# A minibinder at the tryptophan site of a SnoaL-like protein

A tryptophan on a surface helix marked the binding site on the target, a bacterial SnoaL-like domain-containing protein. Facing it was a helical minibinder of 87 residues. All structures and binding effects described here were predicted by computation, not measured.

Target sequence: MSAADNKALVTAFYEQAFNDYQPEAAAAAHLGESYTQHNPEAHDGPQAFVGYVHWLRGQFPDLRLDIKRVIAEGDLVVTHSNLHLKPGDRGMAVADFWRVADGKIVEHWDVIQEVPEKSANDNTMF

Starting binder sequence: SERRRRIEKRIMLIEMFLKQLRRMLEDPDDKSAPWVVNYIIEQLDIRLGYSEEEIWEIMADPEARKRLIKRLIEIVKEKLAEEEAKL

Modelled complex:
């Protein structure tokens, strides 16, 4: 698949799982069976991803993922997102790295930071 | 301090788990509950002797589900107290 195809795949997956609240469908359609997870607080596999989304949505029923930019090179896709847990909150800044193989997302890394109230500069994190 | 901040974050996470378990106990029709229960068990490394598949089977029976959730609430309360004691 091309880099453009990989970007579209990851974007559709992330939107479906989080914003449409359809993590089972998103995982079934787009995650590989192996789905290797590098976040030290999460487990491998599509079922762990689905469980995480259900847990998060149960805690924050109005969460919204705002994907700010997506880049891709080869089999890697990077999403830079603002995850809002509640309407109007500053939320989290999330950088996600996704590896795509054979039309499926098979590997994930992330870095997550709370968006602070104060900044040393006049810019947003986005 | 960094150590205190990490402990406080873990306490908040465990409190969220406890809140969700209590909510699921009061809402027997929440179809997300088996997913959330398995997630909590994994995140806190709770050793009940059940596979994920067995948890799904337990959660499908209303009375067994209630008993499991009540047991999990007690286990998670113990883990919360252990973390609080580190402060």
């Amino acid at each position: 698949m091309s880099a453009a195809d990989n970007k579209a795949l990851v974007t559709a997956f992330y939107e479906q799982a989080f914003n449409d609240y359809q993590p089972e469908a998103a995982a079934a359609a787009h995650l590989g069976e192996s789905y290797t997870q590098h976040n030290p607080e999460a487990h491998d596999g599509p079922q762990a991803f689905v469980g995480y989304v259900h847990w998060l949505r149960g805690q924050f029923p109005d969460l919204r993922l705002d994907i700010k930019r997506v880049i891709a090179e080869g089999d890697l896709v990077v999403t830079h997102s603002n995850l809002h847990l509640k309407p109007g909150d500053r939320g989290m800044a999330v950088a996600d790295f996704w590896r795509v193989a054979d039309g499926k997302i098979v590997e994930h890394w992330d870095v997550i930071q709370e968006v602070p109230e104060k900044s040393a500069n006049d810019n947003t994190m986005f | 301090s960094e150590r205190r901040r990490r402990i406080e974050k873990r306490i908040m996470l465990i409190e969220m788990f406890l809140k969700q378990l209590r909510r699921m106990l009061e809402d027997p029709d929440d179809k997300s509950a088996p997913w959330v229960v398995n997630y909590i068990i994994e995140q806190l490394d709770i050793r009940l002797g059940y596979s994920e598949e067995e948890i799904w089977e337990i959660m499908a029976d209303p009375e067994a589900r209630k008993r499991l959730i009540k047991r999990l609430i007690e286990i998670v309360k113990e883990k919360l107290a252990e973390e609080e004691a580190k402060l």

In the starting model, binder helix 1 surrounded target W55 with L13, M16, F17 and Q20. Helix 2 added V36 and Y39 beside the same ring, laid W35 along the target helix, and extended to the target loop carrying E41 and H43. Each variant was made from the best design so far, the incumbent, and compared with it.

## The aromatic face of helix 2 and its neighbours

Once W35K/Y39L/Q43L was introduced, the binder was predicted to hold the target far more loosely. Binder W35 had hydrogen-bonded to target E24 and rested against Q47, V50, G51 and H54. Binder Y39 had covered target G51, Y52 and W55, while Q43 had bonded to the backbone of target E41. Glycine leaves an open patch on a helix that flat rings can cover, so losing both rings plausibly hurt. The variant could not be placed reliably, however, and no single mutation could be blamed.

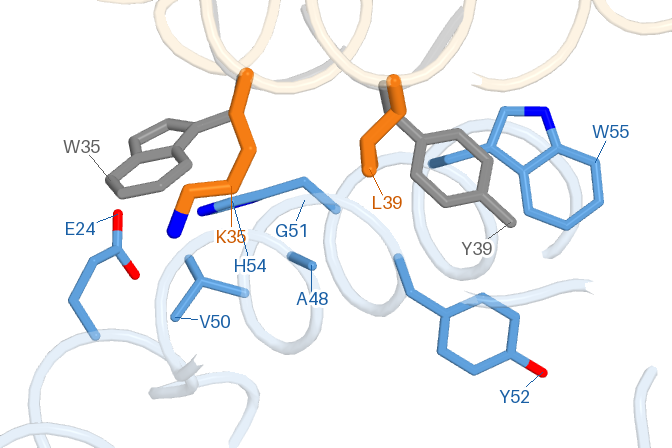
W35K and Y39L overlaid on the incumbent's pose near target E24, G51, H54 and W55, with old side chains gray, new ones orange and target residues blue. These views use one predicted model apiece and draw its polar contacts as dashes; the description keeps to bonds found in a majority of the models.

With Y39R/Q43M, the modelled complex was far weaker. Arginine put a flexible, charged chain where tyrosine had met the target's aromatic rings, and methionine lacked the amide suited to bonding with the backbone of target E41. Either could explain why no dependable binding geometry emerged.

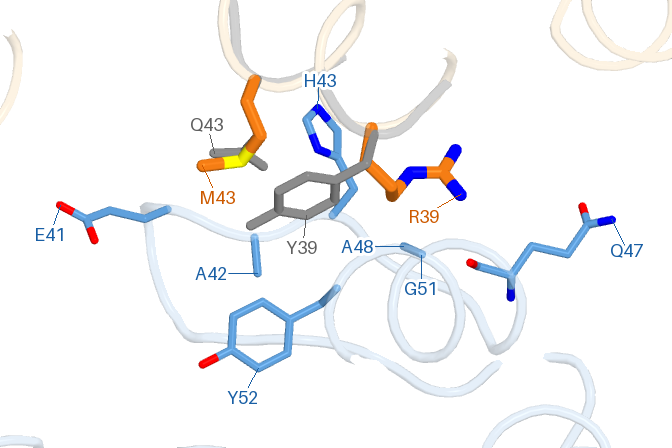
Y39R and Q43M overlaid on the incumbent's pose near target E41, H43, G51 and Y52.

When M16Q/S32Y entered the incumbent, predicted binding declined sharply. Binder M16 had lain against target W55 and Q59, and S32 against target H54. The position of the variant was uncertain, but glutamine may have been too polar a neighbour for the tryptophan, or tyrosine an awkward replacement for the small serine.

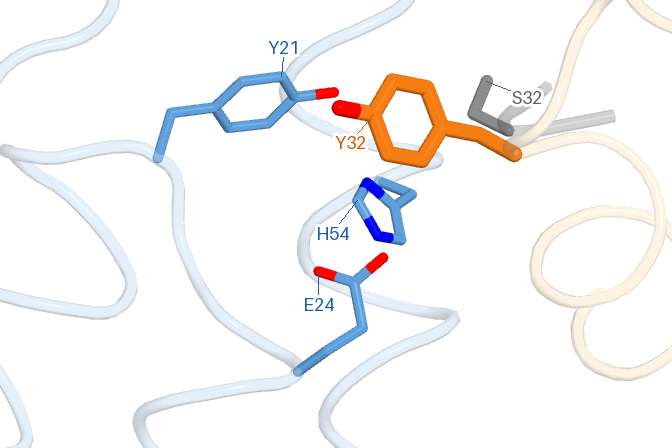
S32Y with target Y21, E24 and H54.

The W35Y/Q43I/I58M variant was expected to bind far more loosely. Tyrosine offered a smaller ring than binder W35, with a differently placed donor for target E24, and the isoleucine side chain could not bond to target E41. Binder I58, in helix 3, had made no lasting contact. The variant had no trustworthy placement, so keeping position 35 aromatic was not enough in this combination.

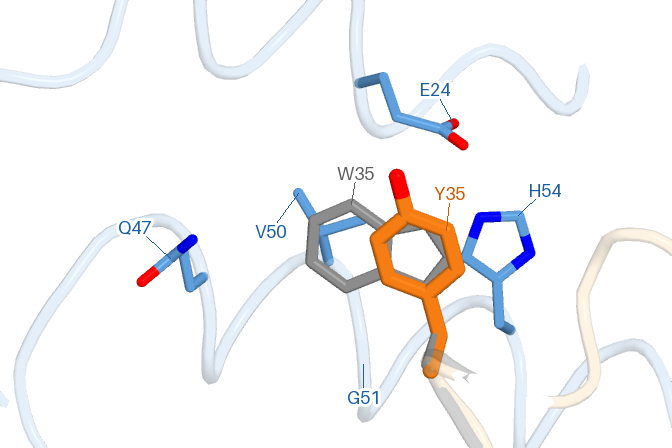
W35Y overlaid on the incumbent's pose near target E24, Q47, V50, G51 and H54.

## Around target W55

When F17R/V36L was introduced, the computed complex was much weaker. Binder F17 had touched target W55, and V36 had fitted against H54 and W55. The new contacts could not be established, though a charge beside the indole ring and a longer chain at position 36 might each have disturbed this cluster.

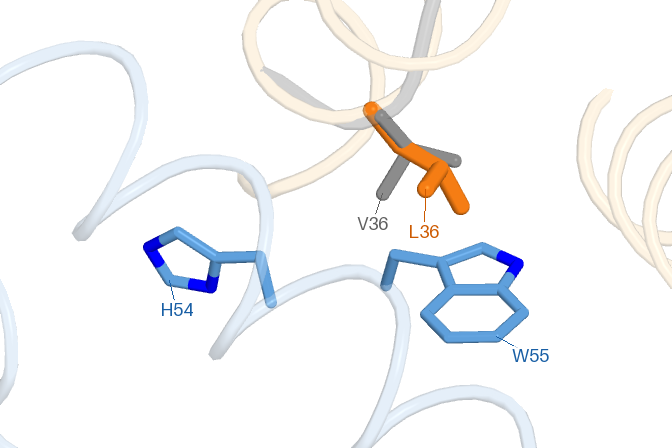
V36L overlaid on the incumbent's pose beside target H54 and W55.

With F17L/E52D, predicted binding fell steeply. Leucine kept the hydrophobic character of binder F17 but gave up the ring that had met target W55. Aspartate shortened binder E52, which had only grazed target Q47. Both mutations looked conservative, yet together they left the binder without a reliable placement, perhaps because shape mattered at position 17.

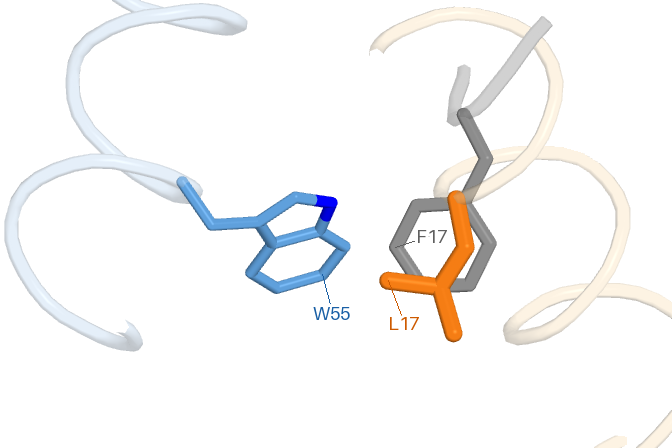
F17L beside target W55.

Carrying Q20V/Y39I, the binder was predicted to attach far more loosely. Binder Q20 had hydrogen-bonded to target W55, including its backbone, and Y39 had spanned target G51, Y52 and W55. Short, branched replacements could supply neither those bonds nor a broad ring, a likely reason that no convincing arrangement was found.

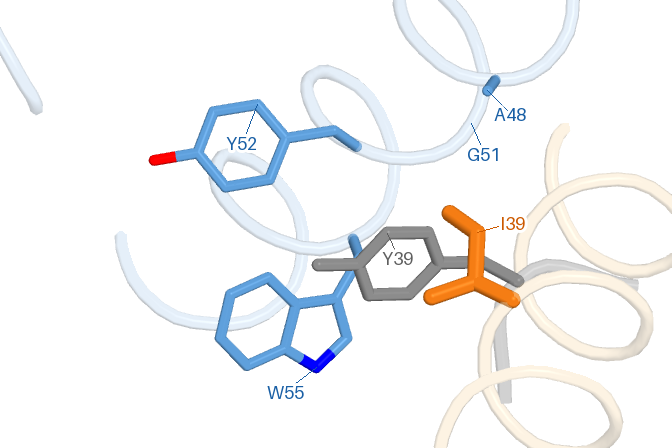
Y39I overlaid on the incumbent's pose near target A48, G51, Y52 and W55.

## The rim, the target loop and the outer positions

When E15Q/N38L was introduced, the modelled complex was tighter, and this variant became the incumbent. Neither position held a steady target contact before or after. Elsewhere, binder R23 gained a hydrogen bond to the backbone of target G58, and the backbone of M16 gained one to target Q59. Binder Q20 lost its bond to the target W55 backbone, and W35 lost contact with target G51. The benefit was presumably indirect. Leucine favors helices more than asparagine does, but the two mutations were not separated.

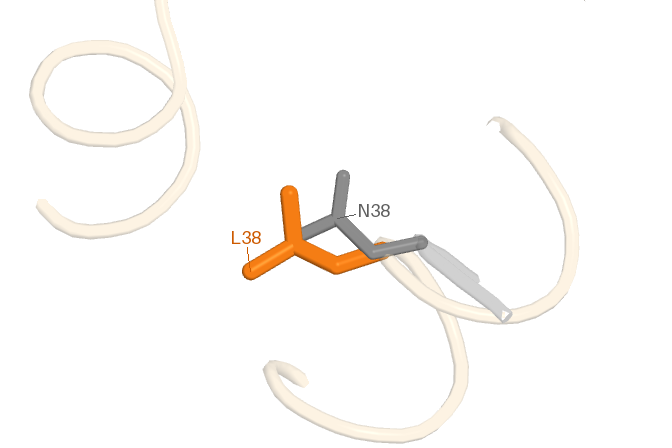
N38L, with no target residue close enough to be drawn.

When M24F/E42Q was added, predicted binding improved greatly, and both mutations were carried forward. Binder position 24 remained without steady contact, Q42 leaned on target H43 as E42 had, and the backbone bond from M16 to target Q59 disappeared. These contacts did not explain the gain. Removing a negative charge near target E41 may have eased repulsion, or phenylalanine may have improved the binder's own packing.

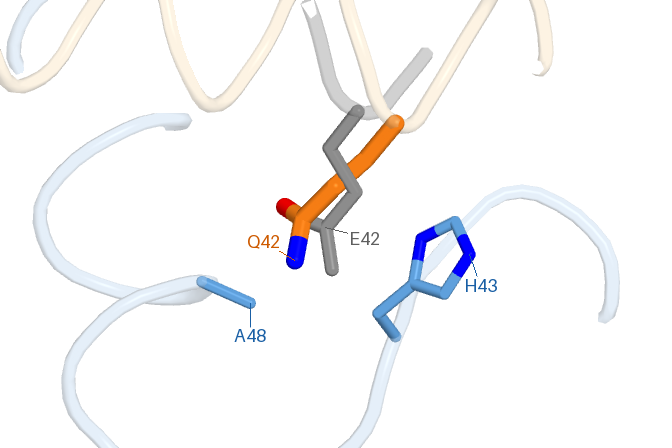
E42Q with target H43 and A48.

With K66R/R67K, the binder was expected to bind about as before, so the incumbent stayed. Both helix 4 positions kept their positive charge, and neither engaged the target in either form.

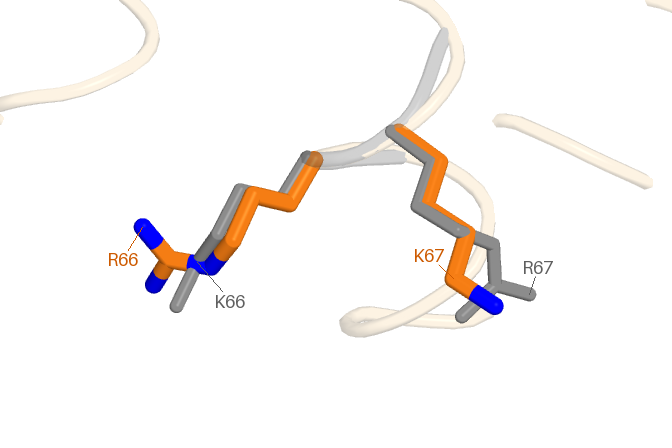
K66R and R67K, with no target residue near enough to show.

## Binder position 39 and the flanking contacts

When Y39I/Q42N was introduced, the predicted complex was far weaker. Isoleucine again removed the ring lying over target G51, Y52 and W55, while asparagine shortened the reach toward target H43. Neither variant containing Y39I could be placed with confidence, which cast suspicion on that mutation without isolating it.

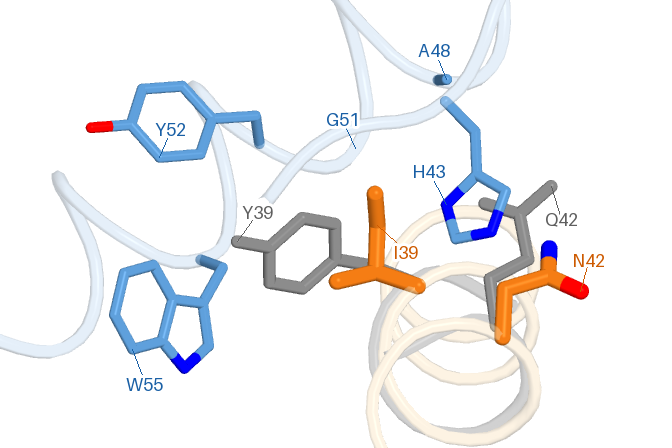
Y39I and Q42N with target H43, G51, Y52 and W55.

With R23V/Y39N in the incumbent, computed binding dropped sharply. Valine could not reproduce the arginine side chain's bond to the backbone of target G58, and asparagine was a small, polar substitute for the tyrosine beside target W55. Both losses may have counted, although the model was too uncertain to show new contacts.

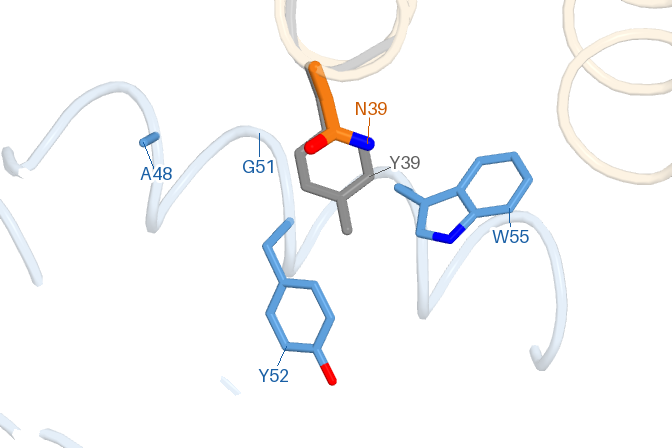
Y39N overlaid on the incumbent's pose near target A48, G51, Y52 and W55.

Once L13Y/Y39W/Q43F was introduced, the binder was predicted to bind far more loosely. Binder Y13 kept the contact with target W55 and added a hydrogen bond to E41. W39 retained the tyrosine's partners and also reached target A48, while M16 regained its backbone bond to target Q59. F43, however, lost the bond to the target E41 backbone and only brushed E41 and H43. That loss, or strain from the bulkier side chains, may have outweighed the additions. New contacts alone were a poor guide to the outcome.

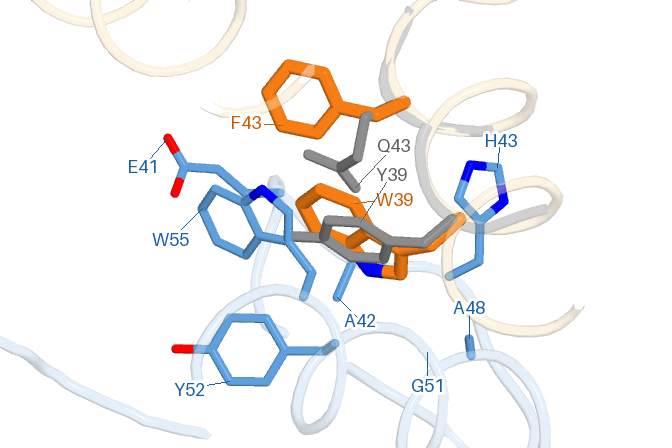
Y39W and Q43F with target E41, H43, A48, G51, Y52 and W55.

With Q20E/S32Y/L38V, the modelled complex was weaker. Binder Q20 had by now formed a hydrogen bond to target Q59, and E20 lost it while staying against W55. Y32 still touched target H54, so tyrosine could be accommodated there, whereas V38 gave up a faint contact with target Q47. Binder W35 regained target G51, but L13 parted from W55 and R23 lost its bond to G58. A loosened hold by helix 1 was a plausible cause.

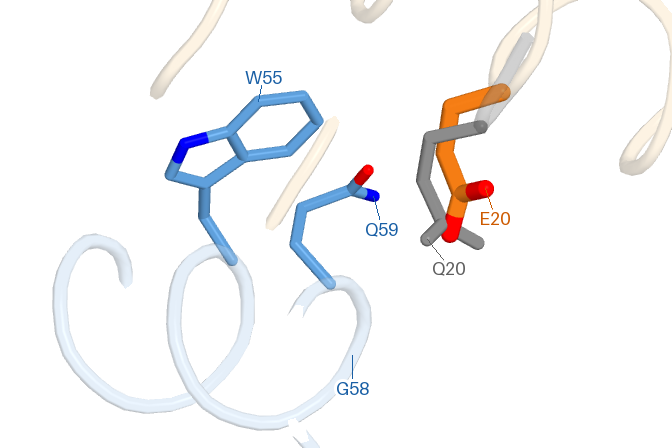
Q20E with target W55, G58 and Q59.

## The supporting helices and target Q47

When I58M/A64K/I75V entered the incumbent, predicted binding improved, and all three mutations were kept. None of these positions in helices 3 and 4 contacted the target steadily before or after, but binder W56 gained a hydrogen bond to target Q47. Altered internal packing may have shifted helix 3. I58M had earlier accompanied W35Y/Q43I, a reminder that a poor combination need not rule out each of its members.

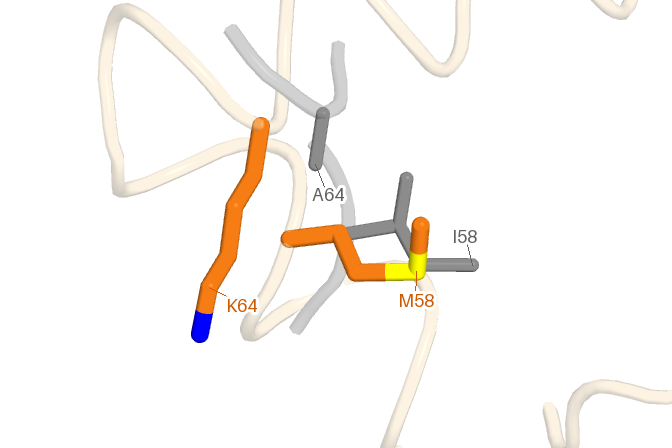
I58M and A64K, with no target residue close enough to be drawn.

The R22Y/S51T/E84K variant was expected to bind much as before, and it was not retained. None of the old or new side chains had a lasting target contact. Binder E52 settled against target Q47 while L13 lost touch with target W55, with no clear net effect.

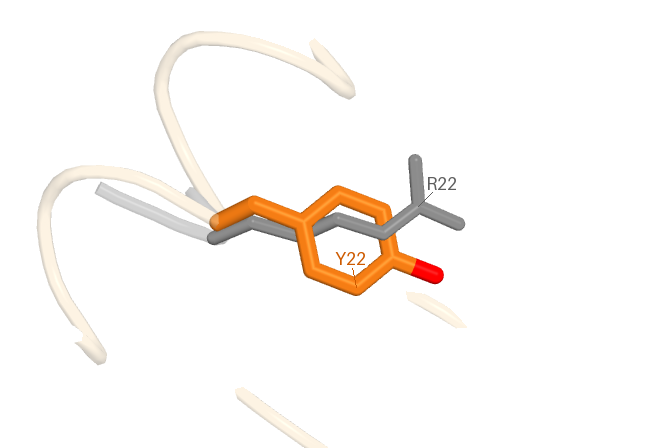
R22Y, with no target residue near enough to show.

## The whole interface

The best design combined E15Q/N38L, M24F/E42Q and I58M/A64K/I75V. It was predicted to bind far better than the starting design, and its interface was modelled with confidence.

Final binder sequence: SERRRRIEKRIMLIQMFLKQLRRFLEDPDDKSAPWVVLYIIQQLDIRLGYSEEEIWEMMADPEKRKRLIKRLIEVVKEKLAEEEAKL

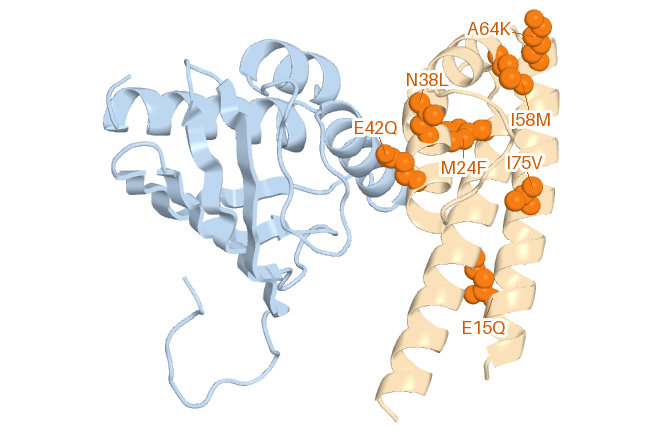
The final complex, with the target pale blue, the binder pale orange and side chains that differ from the start as orange spheres.

The predictions favored a binder that enclosed target W55 with hydrophobic L13, M16, F17 and V36, and laid aromatic W35 and Y39 along the same target helix, with S32 beside target H54. Around that core they favored hydrogen-bonding side chains: binder Q20 for target Q59, R23 for the G58 backbone, W35 for E24, Q43 for the E41 backbone, and E52 and W56 for Q47. A neutral glutamine at binder position 42 faced target H43.

Because mutations always came in groups, these preferences remained inferences. The changes to avoid were replacing binder F17, W35 or Y39, even with related side chains, putting charge beside target W55, and trading the polar side chains at 20, 23 or 43 for hydrophobic ones. Predicted binding improved when that core was left intact and the mutations fell on the rim and the supporting helices.